The target was a helix-turn-helix domain-containing protein from Paraburkholderia, possibly represented here by a single domain.

Target sequence: MGIGDRLKEERVRLGYTQPDFAALVGASKSSLIRWEAGTKSPDIAHLAEWSTVGLDVLYVATGTRSQPLESTLTKEEEVLLDNYRHSAPEDQAVVRRTASAVAKPRKRSSAA

The starting binder was an 84-residue miniprotein: MYEELLRKLERQGERLSERIPDAERYLRRAREAIEEAEAEGVSLDELEDRVVAAIAEGDEEYDEEIDEANIFIVRLLEERRRAA

The two are predicted to dock like this:
Amino acid sequence: MGIGDRLKEERVRLGYTQPDFAALVGASKSSLIRWEAGTKSPDIAHLAEWSTVGLDVLYVATGTRSQPLESTLTKEEEVLLDNYRHSAPEDQAVVRRTASAVAKPRKRSSAA
Amino acid sequence: MYEELLRKLERQGERLSERIPDAERYLRRAREAIEEAEAEGVSLDELEDRVVAAIAEGDEEYDEEIDEANIFIVRLLEERRRAA
């Protein structure tokens, strides 16, 4: 299954006809037919525009479905960040100072 | 020469039309464009442009099931282009 097949899958999933989908990126129906057949490829700009209506660009390009961007943070870290962001500035400073104080000491370079 | 392309279109397109009856009009448009291009002796790139324009000109009554026919036609042209 190639790029064109996946482009058609995404168009159909999103509920667009060929002419309507082509129009979203300023293309003709003829261009979209060629793109879905795999004899030509859309530009990166076309894919970017379609992403605004929910096209999965990674899937179209590679065949791998995008996952929601998983935070690299644990759940506990997310809660901590959320609490920090909703704290007053003076309390944020206390949180930063506390984190620095309990972290393992290490040499810190100051630009001179 | 487009004789083999026309035979493939007729043979494989008939099977497609039995499954997707609405595809017949697009297959007919493709055949007519190929026959016209053959009479004029145009290049393979010009053939593709004409066939794609012919199938793109049609009404859009139900796009999802007809898409297979459009894609089939363009892929058949690509096979001919690579064989040349």

The target site comprised helical residues D5, K8, R11, Q18, P19, K29, S30, I33, R34, E36 and A37, with loop residues T17 and T39. All structures and effects below were computed, and none was confirmed by experiment. The starting binder, which could not be placed reliably on the target, served as the initial working design.

Round 1 combined E60D, Y62E and D67E. Once these mutations were made, the predicted interaction was strengthened, and all were kept. Binder E67, on helix 4, formed salt bridges with target K8 and R11 and lay against Q18, despite the like charge of target E36 nearby. In the preceding loop, E62 rested on target T17, while D60 made no lasting contact. Glutamate reaches one methylene farther than aspartate, which may have helped at 67, although no mutation was tested alone.

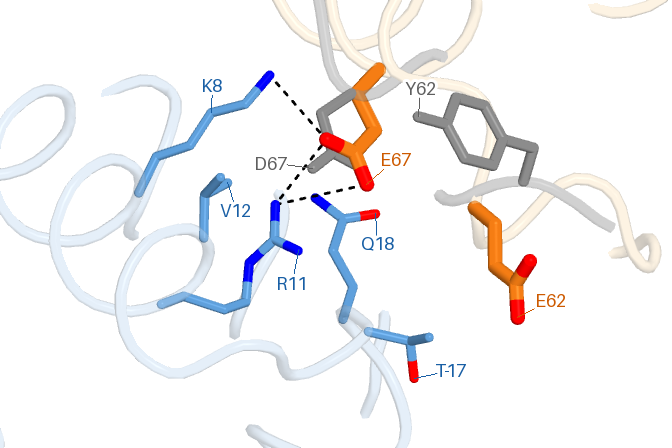
D67E and Y62E near target K8, R11, V12, T17 and Q18, with old side chains gray, new ones orange and target residues blue. Throughout, dashed lines are the polar contacts of just the one model drawn; the text follows the consensus of the predictions, so the two can differ.

In round 2, V52E, E61W and E67N were expected to weaken the complex greatly, and were discarded. No dependable binding mode remained. Binder V52, on helix 3, had nestled against target S30 and R34, and loop residue E61 had grazed target T17 and K29. Plausible costs included crowding a charge into the valine's place and replacing the salt-bridging E67 with a shorter, neutral amide.

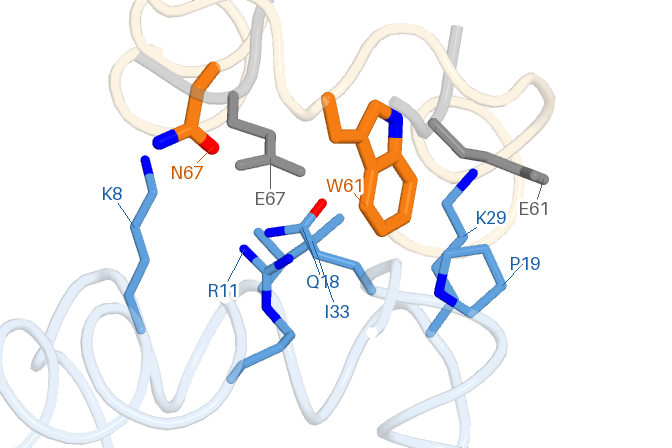
E67N and E61W near target K8, R11, Q18, P19, K29 and I33.

Introduced in round 3, E68I and E78L gave a severely compromised predicted affinity and were dropped. On binder helix 4, E68 had brushed target K8 and E78 had leaned on target T39. The variant had no reliable placement, suggesting that hydrophobic side chains suited at least one of these polar surroundings poorly.

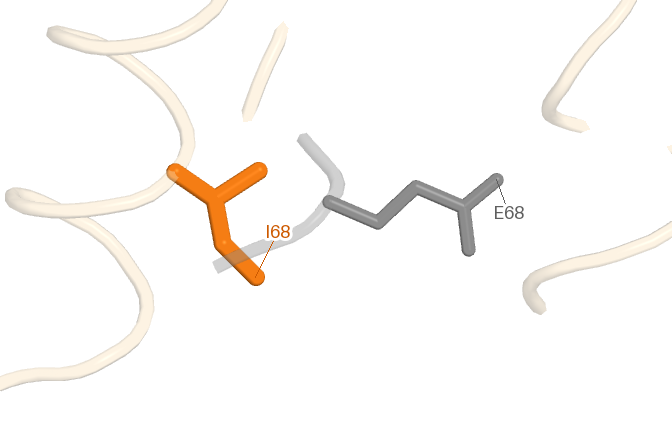
E68I overlaid on the earlier pose, with no target residue close enough to draw.

After D49N and R75A in round 4, the modelled affinity was far lower, and the working design stood. Binder D49, on helix 3, had paired with target R34. Binder R75, on helix 4, had formed a salt bridge with target D5 and lain against A37, hydrogen bonding to its backbone. Asparagine lacks the charge and alanine lacks both charge and reach, which probably explained why no convincing complex emerged.

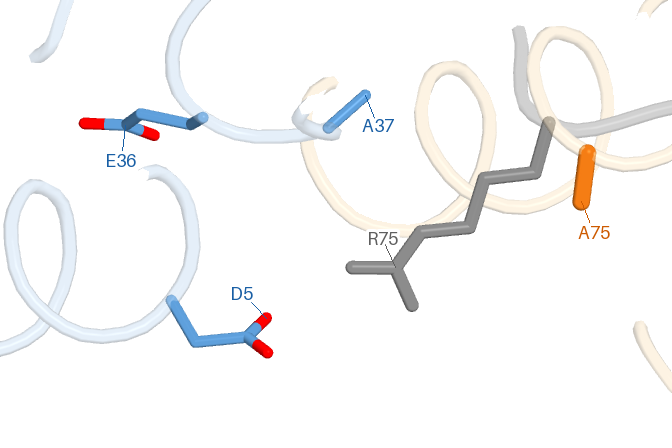
R75A overlaid on the earlier pose, near target D5, E36 and A37.

Once E38D and D59G were made in round 5, the computed interaction was strengthened, and both were carried forward. Neither binder position, 38 in helix 2 or 59 in the loop, touched the target consistently before or after. The contacts therefore did not explain the gain, though glycine may have let the loop settle more easily.

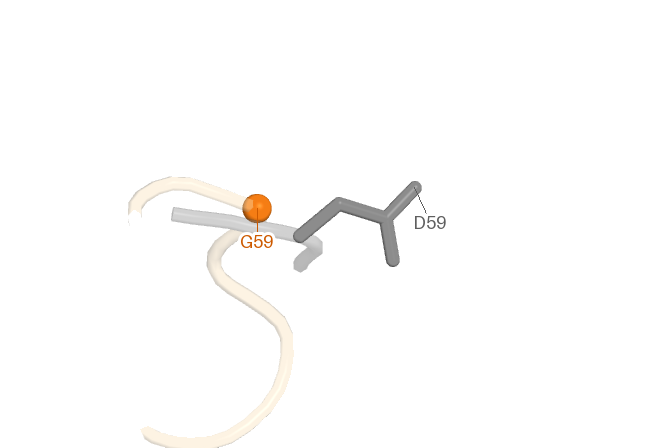
D59G, with no target residue close enough to draw.

Round 6 brought E61D and E68K, which were expected to weaken the complex sharply and were rejected. By now, binder E61 lay against target P19 and formed a salt bridge with K29. Aspartate might have fallen short of that lysine, while K68 would have put a positive charge near target K8. Either could have left the binder without a settled position.

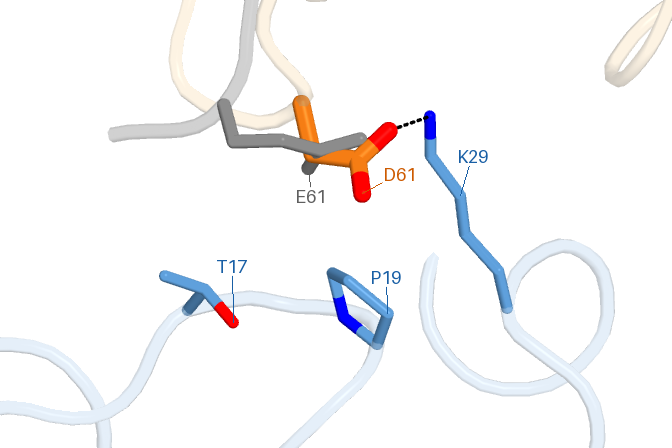
E61D near target T17, P19 and K29.

Introduced in round 7, A53G, E67M and R75I gave a badly compromised predicted affinity and were not retained. Binder A53 had only skimmed target S30, but glycine there could have loosened helix 3. Methionine and isoleucine could not replace the salt bridges to target K8, R11 and D5, a likely reason that the variant found no credible pose.

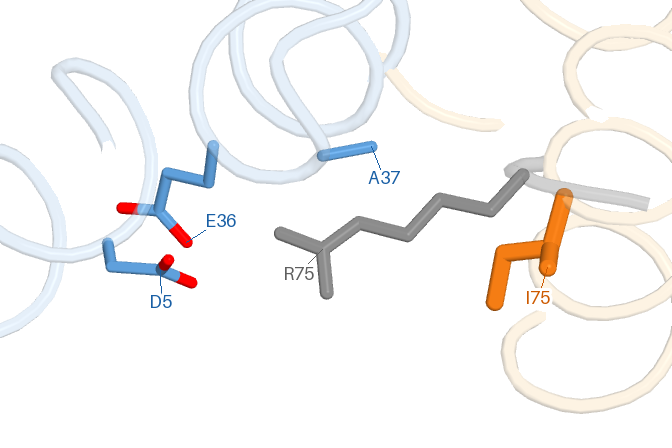
R75I overlaid on the earlier pose, near target D5, E36 and A37.

After L44F and I71A in round 8, the predicted affinity was higher, and the pair joined the working design. Binder position 44, in helix 3, stayed clear of the interface. On helix 4, A71 sat against target A37 as isoleucine had, and binder V74 gained contact with target R34. The smaller side chain may have let the helix approach more closely, although an indirect effect of F44 could not be excluded.

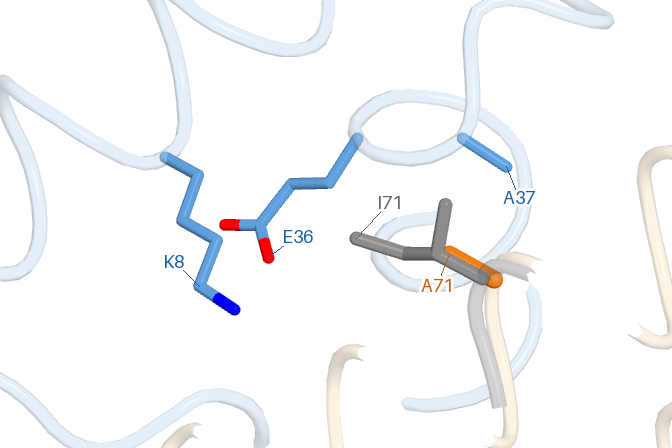
I71A near target K8, E36 and A37.

Once E48D, A53G and V74A were made in round 9, the modelled interaction was heavily undermined, and the variant was set aside with its pose unresolved. Binder E48 and A53 had made only glancing contact with target R34 and S30, respectively. Binder V74, however, had fitted among target R34, A37 and T39, where alanine would probably have left a gap.

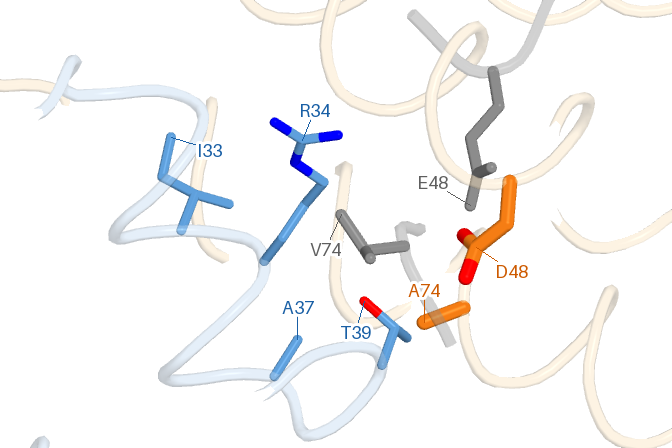
V74A and E48D near target I33, R34, A37 and T39.

In round 10, D49K, E64Y and V74H were expected to weaken the complex drastically, and none was kept. Binder K49 would have faced target R34 with a like charge in place of a salt bridge. Tyrosine added bulk where binder E64 met target V12, and histidine put a polar ring in the valine's niche. Any of these might have prevented a well-defined complex.

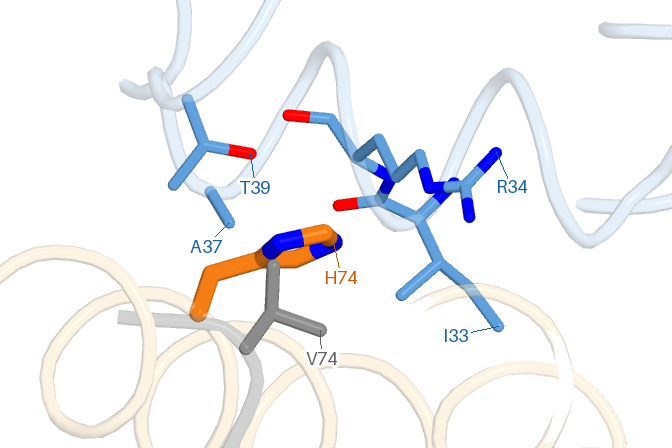
V74H overlaid on the earlier pose, near target I33, R34, A37 and T39.

Introduced in round 11, E62F, V74L and R75K gave a strongly compromised computed affinity and were discarded. Here the binder still docked. Its F62 rested on target T17, without the salt bridge that E62 was by then making to K29. Binder L74 met target I33 and A37 but lost R34 and T39, and K75 merely brushed target D5 and A37. Even conservative replacements thus changed the contacts: lysine kept arginine's charge, yet made neither its salt bridge nor its backbone hydrogen bond.

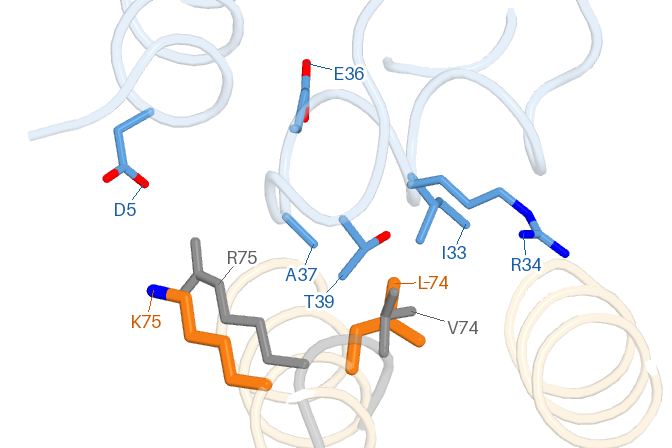
V74L and R75K near target D5, I33, R34, E36, A37 and T39.

After the binder mutations K8R and V74A in round 12, the predicted affinity was much lower, and the working design was unchanged. The binder's own K8, on helix 1, had no persistent contact with the target. Losing the valine's fit against target R34, A37 and T39 was therefore the likelier reason that the variant could not be positioned with confidence.

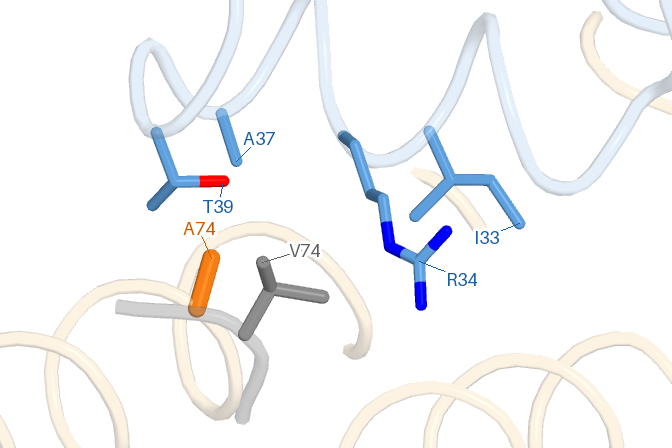
V74A overlaid on the earlier pose, near target I33, R34, A37 and T39.

Once E64L, R75I and E78R were made in round 13, the predicted interaction was severely undermined, and all were dropped. No trustworthy pose was found. Binder E64 and E78 had lain against target V12 and T39, respectively. Leucine might have suited V12, but I75 again lacked the polar groups to engage target D5 and the A37 backbone, and R78 reversed a charge at the interface.

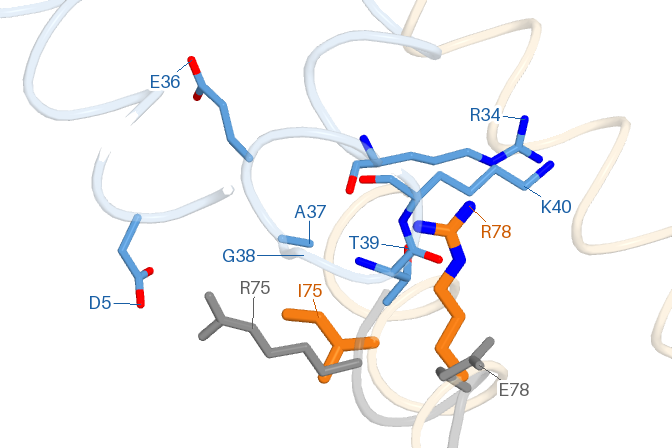
R75I and E78R overlaid on the earlier pose, near target D5, R34, E36, A37, T39 and K40.

Round 14 tested V52L, E62D and E68K, which were expected to weaken the complex greatly and were rejected. The binder's placement again became uncertain. Its L52 may have been too large against target S30 and R34, D62 too short to reach target K29, or K68 repelled by target K8.

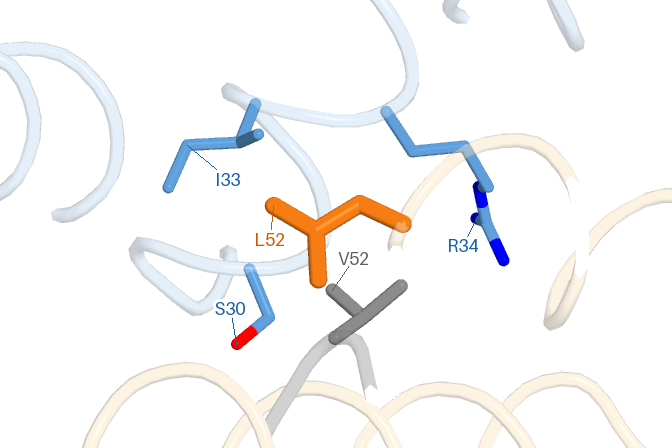
V52L near target S30, I33 and R34.

Introduced in round 15, D49N and E67Q gave a compromised modelled affinity, though less drastically so, and were not kept. Binder N49 hydrogen bonded to target R34, while Q67 stayed against target K8 and Q18 and hydrogen bonded to R11. Because these amides preserved shape while the salt bridges disappeared, the loss suggested that charge itself mattered at one or both positions.

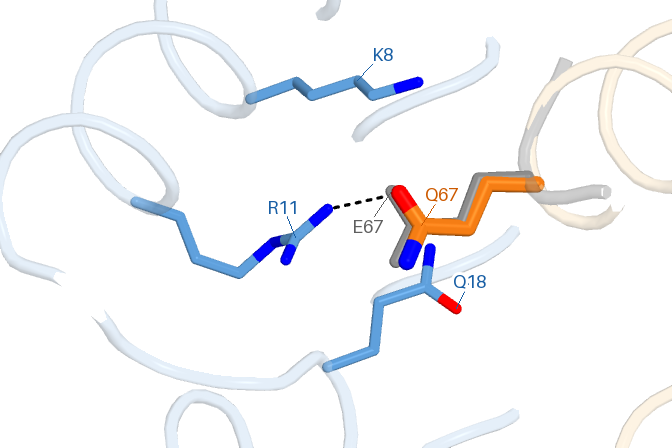
E67Q near target K8, R11 and Q18.

After Q12L, R25E and E48D in round 16, the predicted affinity was higher, and all were adopted. Binder positions 12 and 25, in helices 1 and 2, remained off the interface. Binder D48 turned a marginal contact with target R34 into a salt bridge, joining D49, and binder E64 moved from target V12 to pair with K8. These ion pairs plausibly contributed to the gain. E48D had also appeared in round 9, where its companion mutations were now the likelier cause of the loss.

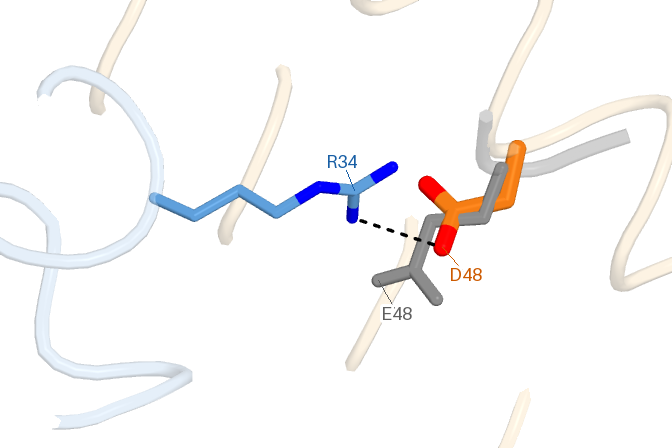
E48D near target R34.

Once E64S and A71V were made in round 17, the computed interaction was undermined, and both were discarded. Binder S64 lost the salt bridge to target K8. Binder V71 still met target A37, but E67 no longer lay snugly against target K8, nor R75 against A37. A branched side chain at 71 may have held helix 4 away, consistent with round 8, though the serine could equally have been responsible.

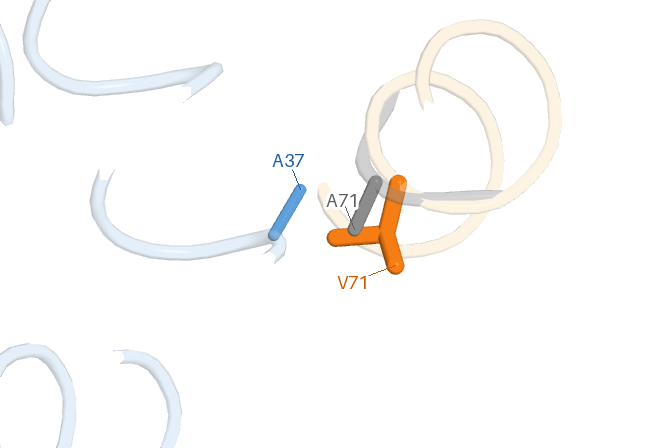
A71V near target A37.

The best design was thus that of round 16, with a confidently modelled interface and far better predicted binding than the start. It carried Q12L, R25E, E38D, L44F, E48D, D59G, E60D, Y62E, D67E and I71A.

Final sequence: MYEELLRKLERLGERLSERIPDAEEYLRRAREAIEEADAEGVSFDELDDRVVAAIAEGGDEEDEEIEEANAFIVRLLEERRRAA

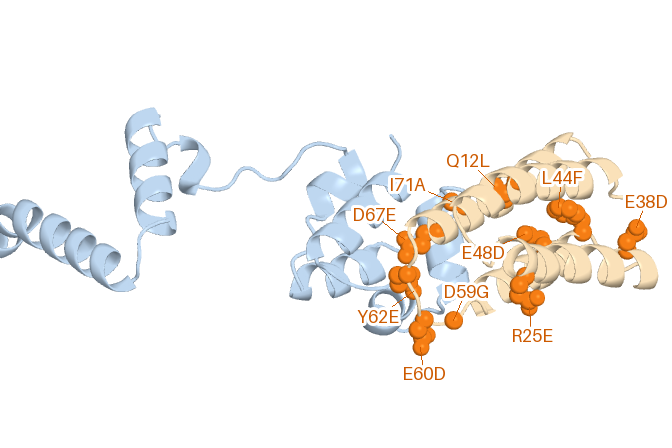
The final complex, with the target pale blue, the binder pale orange and side chains differing from the start as orange spheres.

Although mutations were always tested in groups, the predictions favored a consistent arrangement on binder helices 3 and 4. Acidic side chains answered the target's basic ones, with D48 and D49 at target R34, E64 at K8, and E67 at K8 and R11. Binder R75 supplied the opposite charge for target D5 and a hydrogen bond to the A37 backbone. Compact nonpolar residues filled the close approaches: V52 against target S30 and R34, A71 against A37, and V74 among R34, A37 and T39. Binder A56 lay against target K29 and S30, with a backbone hydrogen bond to K29, while E62 and E78 rested on target T17 and T39.

The predictions disfavored variants that neutralized or reversed these charges, replaced R75 even with lysine, changed the size of V74, or added bulk at 52 or 71. They also argued for keeping glutamate at binder positions 61, 62, 68 and 78, and against glycine at 53.